Substitutions in a minibinder against an OmpR family response regulator

The starting design was a 92-residue minibinder of four helices, modelled against a largely helical face of a DNA-binding response regulator of the OmpR family from Alphaproteobacteria. The target sequence may represent a single domain of that protein. All structures and effects on binding described here were computed, and none was measured.

Target sequence: MKRILLVEDEILISLNSSMLLEDEGFAVDVAFNGEQGLDLALARSPDLIVTDYMMPRMDGLTFIMEARARGVTVPILLTTSMPEKGLSETYRGGHDAYLAKPYNAEQLLALVRRLLG

Starting design: MLSRRAYDLLSRFLGRVNGEIPRDIEEEFERQIFRIVRANGYTAEEAFRYARRMARKLVRVMREYGFDVTEEDLRNYEEWFRRIARRVLARL

Computed backbone of the complex, before any changes:
């Protein structure tokens, strides 16, 4: 069973996304900020991380950099409600992908499946 | 803003088992549920089913974070989400 870490500070979006992923047979751990996300990424060894970009205190890019610095190498899907700015280098930088909010189940699952191989 | 309030709501649900959820928090949940229902094109039956699933998932996450959430609390959260779904459907 593949394990996904979902880092999302908006609780209802987090609940909705986790339910979609669980329905597809994934194990899902939920973190509501970047610090919890780092703790779970190291403790649970997820196969994929889905993280929001706009989070208070530790934004998604800072979270990604900290996770990578600590040896997390799994694919990371970045979600954002602000589609216009500043993400193309990270999106093109290898294992990363991004998904604009709002998204439906098909969009999320297609990217998750692609990143998991 | 939204994310900070959502996290604070999770922390305070235990304190609201016997009390009222603040109006601004409920309005925020209603807005988010409205967006989800509209984005997915849910029927009324699907919206009520999702509302119940959200309540159950919320309680499960709270328990995983160590909150003492009773079965009575679960029933109260299910009814609360059901009321929100009813209001959302009335606006569609």

Binder residues Ala6, Leu10 and Phe29 covered target Ile11, while binder Phe29, Gln32, Ile33, Met54 and Phe81 gathered around target Leu12. The binder's third helix ran across target Leu15 and Met19, formed salt bridges to target Glu22 and Asp23, and reached target Phe32 and Gln36. Each step was made on, and compared with, the best design up to that point, here called the working design. All substitutions were in the binder.

1. When Gln32Arg was introduced into the starting design, predicted binding held steady. Gln32, in helix 2, had rested against target Leu12, whereas the arginine lay against target Ile11 and Leu15 and hydrogen-bonded to target Ser18. The binder also adopted a different pose, so these contacts belonged to an alternative arrangement of similar merit. The substitution was not kept.

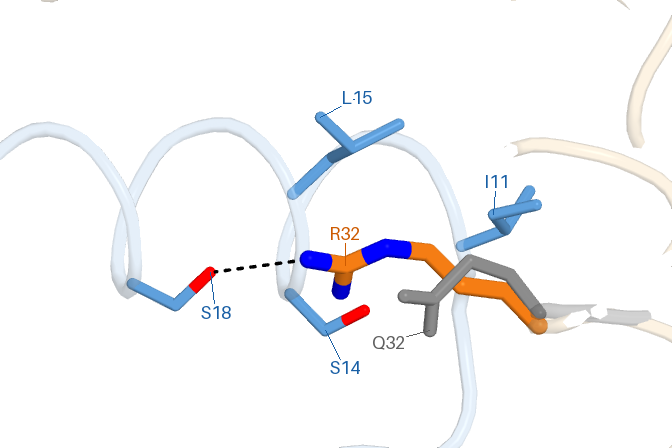
Gln32Arg with the old binder laid onto the new pose, showing the old side chain in gray, the new one in orange, and target Ile11, Ser14, Leu15 and Ser18 in blue. Throughout, dashed lines are the polar contacts of just the one model drawn; some don't hold up in repeat predictions, and the text doesn't count them.

2. Under Ile36Pro, predicted binding was worse. Ile36, in helix 2, had leaned on target Asn16, and the variant could not be placed reliably on the target. Proline lacks the backbone amide hydrogen that a helix uses, so it probably disturbed the helix as well as removing the contact. Ile36 was retained.

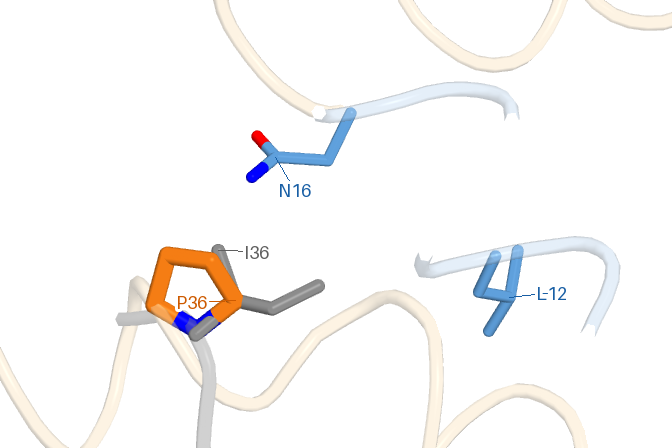
Ile36Pro laid onto the earlier pose, beside target Leu12 and Asn16.

3. Once edited by Arg53Met + Lys57Gln, the binder was expected to bind far less strongly. The original helix 3 residues had flanked target Met19, with Arg53 paired to target Asp23 and Lys57 to target Glu22. No dependable pose emerged for the variant. Loss of positive charge opposite this acidic patch was a plausible cause, although the substitutions were not separated. Neither was kept.

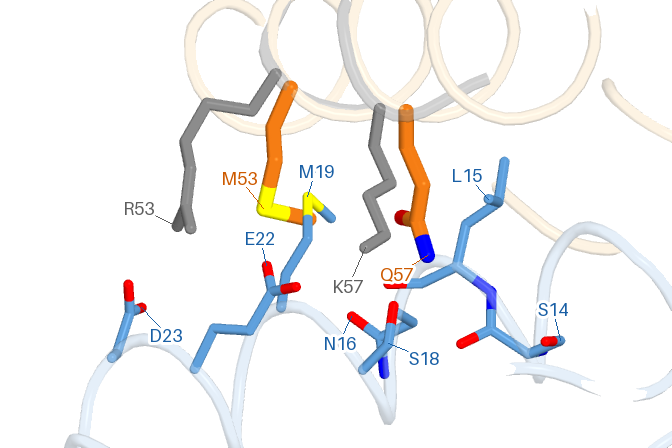
Arg53Met + Lys57Gln laid onto the earlier pose, near target Leu15, Met19, Glu22 and Asp23.

4. All told, the Gln32Ile variant was predicted to bind more weakly. Isoleucine might have seemed a natural partner for target Leu12, which Gln32 had touched, but the modelled complex was too uncertain to assign contacts. The position may have preferred a flexible side chain with a polar tip. Gln32 stayed.

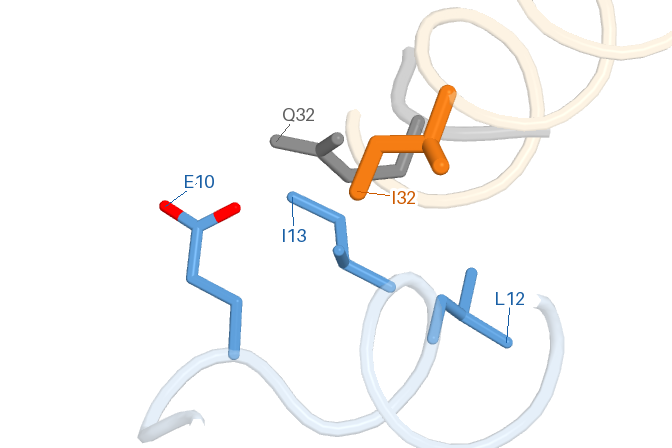
Gln32Ile beside target Glu10, Leu12 and Ile13.

5. When Arg53Asn was introduced, predicted binding declined sharply. Arg53 had lain along target Met19 and reached target Asp23. Asparagine, short and neutral, could not supply that salt bridge, and the variant had no well-defined placement. The starting interface, as it then stood, appeared to depend on the arginine, which was retained.

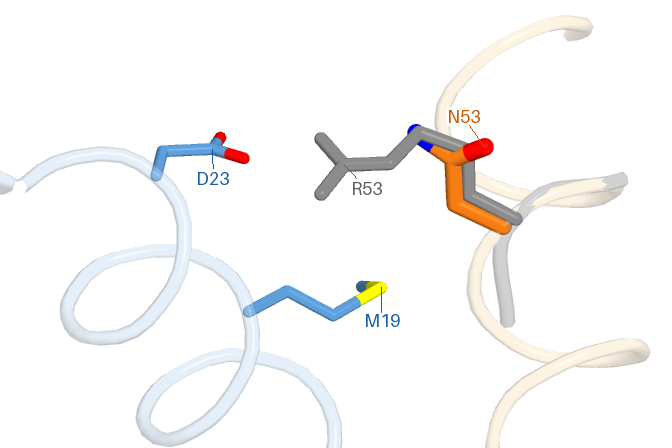
Arg53Asn laid onto the earlier pose, beside target Met19 and Asp23.

6. Under Arg35Glu + Asn76Asp, predicted binding was far better. Neither Arg35 in helix 2 nor Asn76 in helix 4 had touched the target consistently, and Asp76 did not either. Glu35 sat near target Glu10, a pairing of like charges that would ordinarily be unfavorable, while binder Gln32 gained contact with the same glutamate. These contacts did not explain so large a gain, and neither substitution could be credited alone. Both entered the working design.

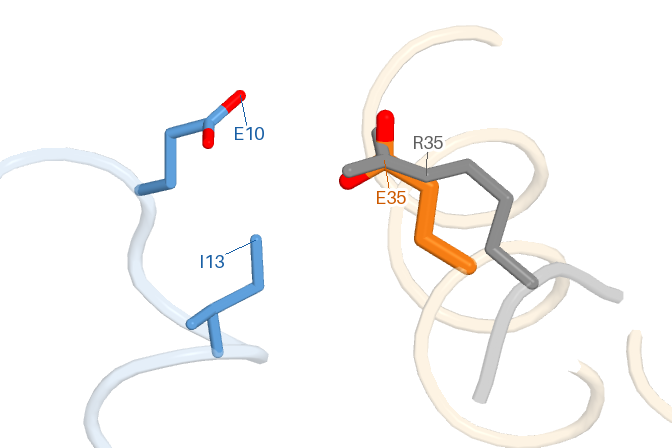
Arg35Glu beside target Glu10 and Ile13.

7. Edited by Ala44Pro, the binder was expected to bind about as strongly as before. Position 44, early in helix 3, made no lasting target contact with either side chain, and proline is often tolerated near the start of a helix. Binder Ser3 gained a hydrogen bond to target Asn33 and binder Leu9 met target Ile11, without evident benefit. Ala44 stayed.

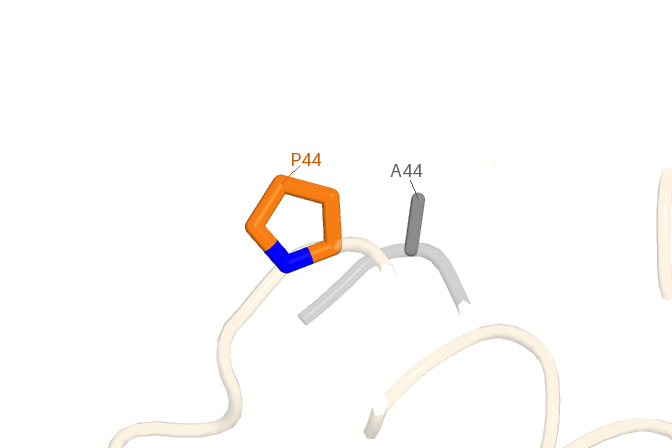
Ala44Pro, with no target residue near enough to be drawn.

8. Overall, the Arg53Trp + Lys57Gln variant was predicted to bind far more weakly. The residues paired with target Asp23 and Glu22 were again made neutral, and no trustworthy pose was obtained. A large aromatic side chain, though chemically suited to target Met19, apparently could not make up for the missing charges. The pair was discarded.

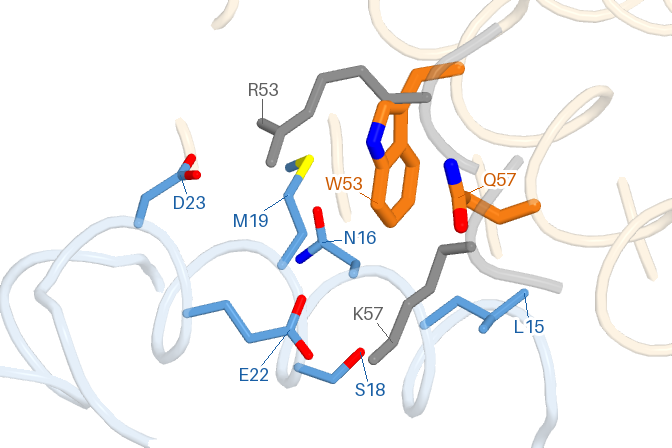
Arg53Trp + Lys57Gln near target Leu15, Met19, Glu22 and Asp23.

9. When Phe13Leu was introduced into the working design, predicted binding fell steeply. Neither side chain at this helix 1 position was in regular contact with the target, so the contacts offered no explanation. An indirect effect on the packing of the binder's own helices was possible. Phe13 was retained.

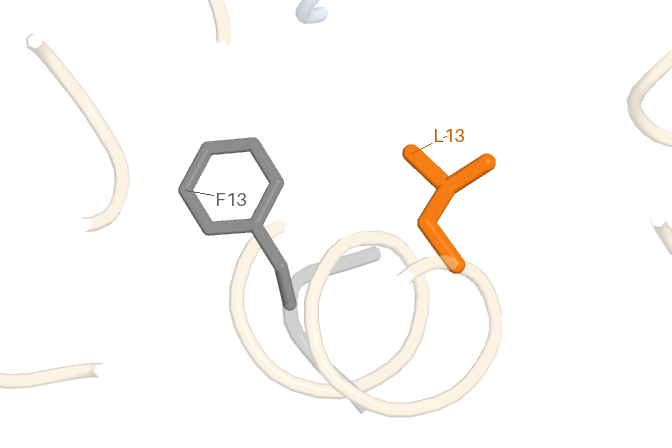
Phe13Leu with the old binder laid onto the new pose and no target residue near enough to be drawn.

10. Under Leu58Arg, predicted binding was far worse. Leu58, in helix 3, had made a hydrophobic contact with target Leu15, and the variant found no convincing position on the target. A long, charged side chain was probably hard to accommodate in these nonpolar surroundings. Leu58 stayed.

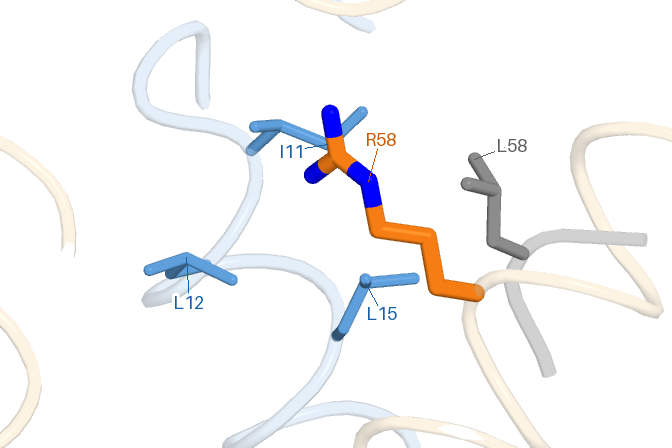
Leu58Arg beside target Ile11, Leu12 and Leu15.

11. With Phe13Leu + Gln32Phe, the binder was expected to bind less strongly. Position 13 still made no consistent target contact. In the working design, Gln32 touched target Glu10, Leu12 and Ile13 and hydrogen-bonded to the backbone of target Ile11 and Leu12. Phenylalanine lay against target Leu12, Ile13 and Asn16 but could not form those bonds, and the salt bridge from binder Arg31 to target Glu10 also disappeared. The decline was nevertheless milder than with Phe13Leu alone, so it could not be blamed on Phe32. Neither substitution was kept.

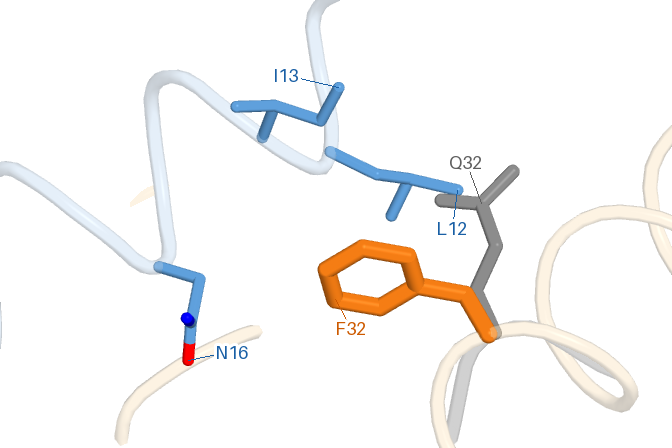
Gln32Phe with the old binder laid onto the new pose, beside target Leu12, Ile13 and Asn16.

12. All told, the Met54Ile variant was predicted to bind more strongly. Met54, in helix 3, had pressed against target Leu12, Leu15 and Asn16. Isoleucine only grazed these residues and target Met19, and binder Tyr50 lost its contact with target Asn16. The contacts alone did not account for the gain, though a shorter, less flexible hydrophobic side chain may have let the surfaces settle together more easily. Met54Ile was carried forward.

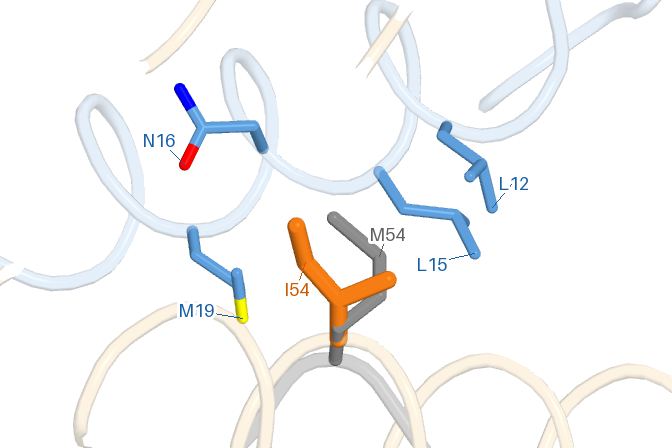
Met54Ile among target Leu12, Leu15, Asn16 and Met19.

13. When Gln32Val + Leu58Val was introduced, predicted binding declined sharply. Val58 still touched target Leu15. Val32 stayed against target Leu12 and Ile13, but lacked the glutamine's contact with target Glu10 and its hydrogen bonds to the backbone of target Ile11, Leu12 and Ile13. New contacts elsewhere, including binder Leu9 and Phe29 on target Ile11, did not compensate. The lost hydrogen bonds were the likeliest cause, although this step did not isolate them. The pair was discarded.

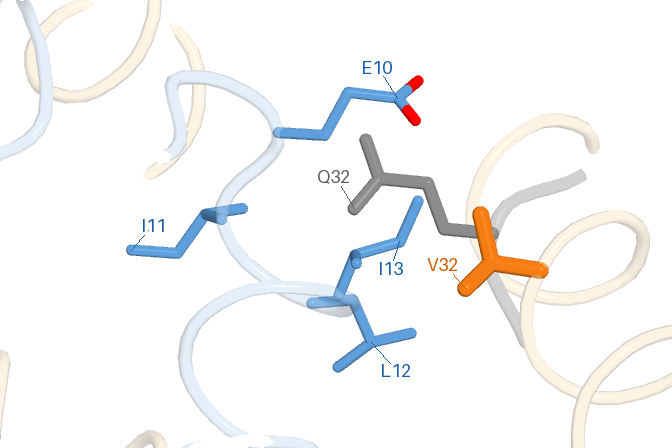
Gln32Val beside target Glu10, Ile11, Leu12 and Ile13.

14. Under Tyr50Arg, predicted binding was better. Tyr50, in helix 3, had rested on target Leu20, whereas the arginine hydrogen-bonded to target Asn16. Contacts near the binder's N terminus changed too: Leu14 replaced Leu10 on target Ile11, Val17 replaced Leu2 on target Phe32, and the Val17 backbone bonded to target Asn33. The gain may have come from giving target Asn16 a polar partner, from this rearrangement, or from both. Tyr50Arg joined the working design.

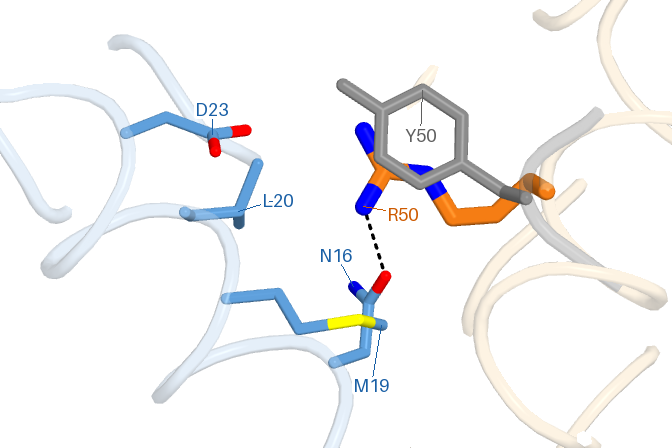
Tyr50Arg near target Asn16, Met19, Leu20 and Asp23.

15. Edited by Arg50Lys, the binder was expected to bind about as strongly. Lysine preserved the hydrogen bond to target Asn16 and also lay against that residue. This suggested that a long, positively charged hydrogen-bond donor was sufficient, with no special need for the guanidinium group. Arg50 stayed.

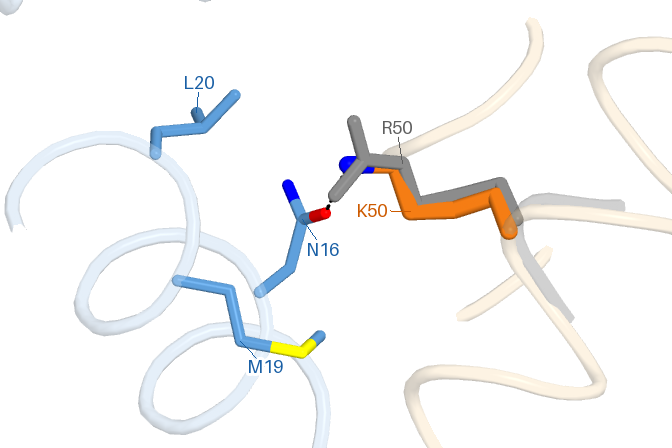
Arg50Lys near target Asn16, Met19 and Leu20.

16. Overall, the Lys57Tyr variant was predicted to bind more weakly. Lys57 had stretched over target Leu15 and Met19 to form a salt bridge with target Glu22. Tyrosine touched all of these and target Ser18, hydrogen-bonding to the serine and the glutamate, but carried no charge. Binder Leu14 and Val17 also lost their target contacts, while binder Met1 and Leu2 gained some. Broader contact at position 57 seemed not to replace the ion pair, and Lys57 was retained.

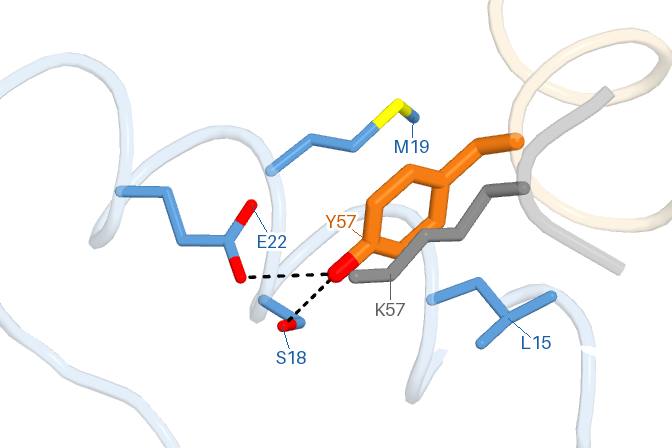
Lys57Tyr beside target Leu15, Ser18, Met19 and Glu22.

17. When Arg53Asn was introduced into the current working design, predicted binding held steady. Asparagine maintained contact with target Met19 but gave up the salt bridge to target Asp23. The same substitution had been very damaging in step 5, so the changes adopted since then had apparently made this bridge dispensable. The nearby positive charge of binder Arg50 was one possible reason, but was not tested separately. Arg53 stayed.

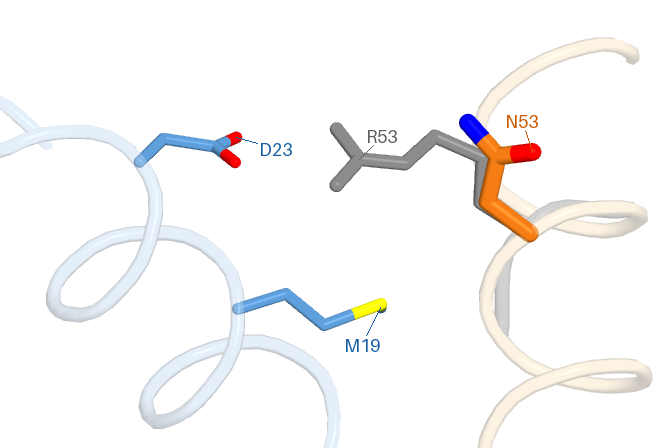
Arg53Asn beside target Met19 and Asp23.

18. Under Gly15Glu + Asn40His, predicted binding was essentially unaffected. Position 15, in helix 1, had no persistent target contact before or after. In helix 2, histidine reproduced the contact of Asn40 with target Asn104 and its hydrogen bond to the backbone of target Ala105, and also leaned on that alanine. Preservation of these interactions probably explained the tolerance. Neither substitution was kept.

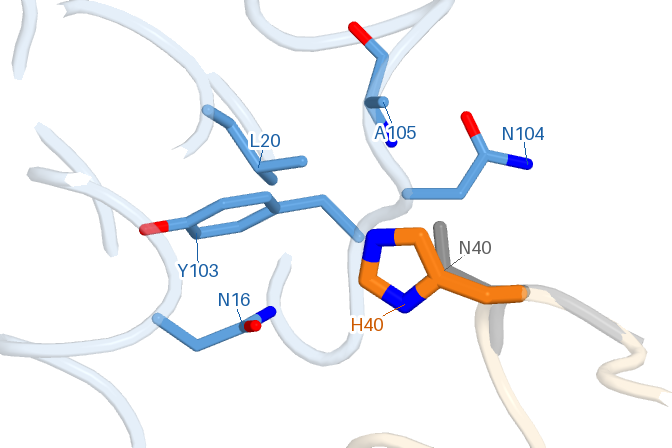
Asn40His near target Tyr103, Asn104 and Ala105.

19. With Leu58Val alone, the binder was expected to bind about as strongly. Valine, like leucine, sat against target Leu15, and binder Val61 now touched that residue as well, perhaps offsetting the smaller side chain. This pointed to Gln32Val as the main liability in step 13, although the working design had changed in between. Leu58 was retained.

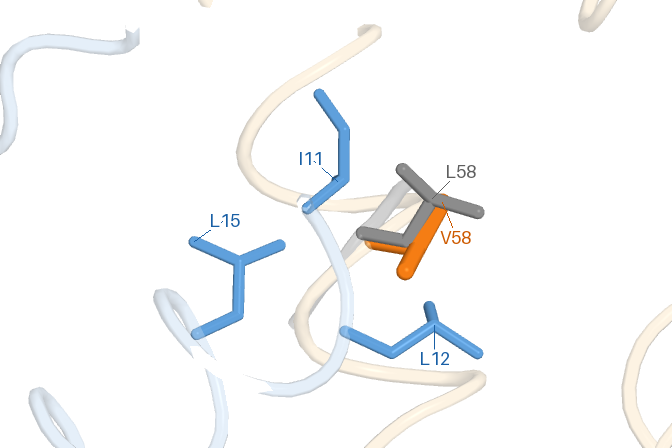
Leu58Val beside target Ile11, Leu12 and Leu15.

The best design of the series was the one from step 14, which differed from the start by Arg35Glu + Tyr50Arg + Met54Ile + Asn76Asp. Its predicted binding was far better than that of the starting design, and its interface was modelled with confidence.

Final design: MLSRRAYDLLSRFLGRVNGEIPRDIEEEFERQIFEIVRANGYTAEEAFRRARRIARKLVRVMREYGFDVTEEDLRDYEEWFRRIARRVLARL

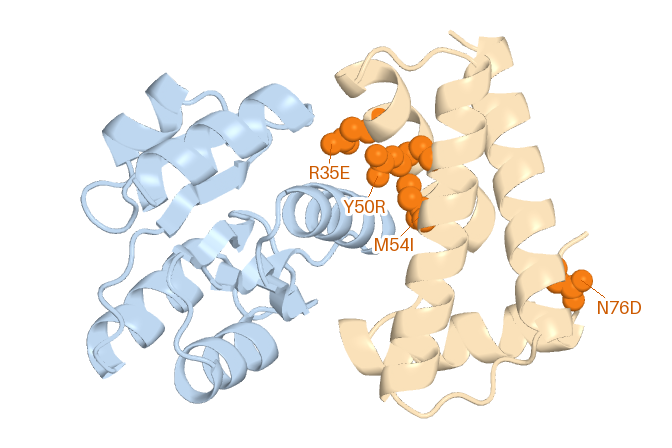
The whole final complex, with the target in pale blue, the binder in pale orange, and the side chains that differ from the start as orange spheres.

Taken together, the predictions favored a binder that covered the hydrophobic patch of target Ile11, Leu12, Ile13, Leu15 and Met19 with nonpolar side chains. In the final design these were binder Leu14, Phe29, Ile33, Ile36, Ile54, Leu58 and Phe81, with Val17, Val61 and Tyr65 extending the surface over target Phe32. Isoleucine was preferred to methionine at position 54, and position 58 accepted leucine or valine but not arginine.

The favored polar residues each had a specific partner. Binder Gln32 hydrogen-bonded to the target backbone from Ile11 to Ile13, and only arginine matched it, in the starting design and in another pose. Position 50 was well served by arginine or lysine directed at target Asn16, and position 57 by lysine paired with target Glu22. Binder Arg53, opposite target Asp23, mattered greatly in the starting design but could give way to asparagine in the final one. Position 40 reached the backbone of target Ala105 with either asparagine or histidine. Binder Glu35 and Asp76 were favored as a pair, for reasons the contacts left unclear.

The predictions argued against proline at position 36 within helix 2, branched nonpolar residues at position 32, tyrosine at position 57, and neutralizing positions 53 and 57 together. They also favored keeping binder Phe13 over leucine, even though it made no steady contact with the target.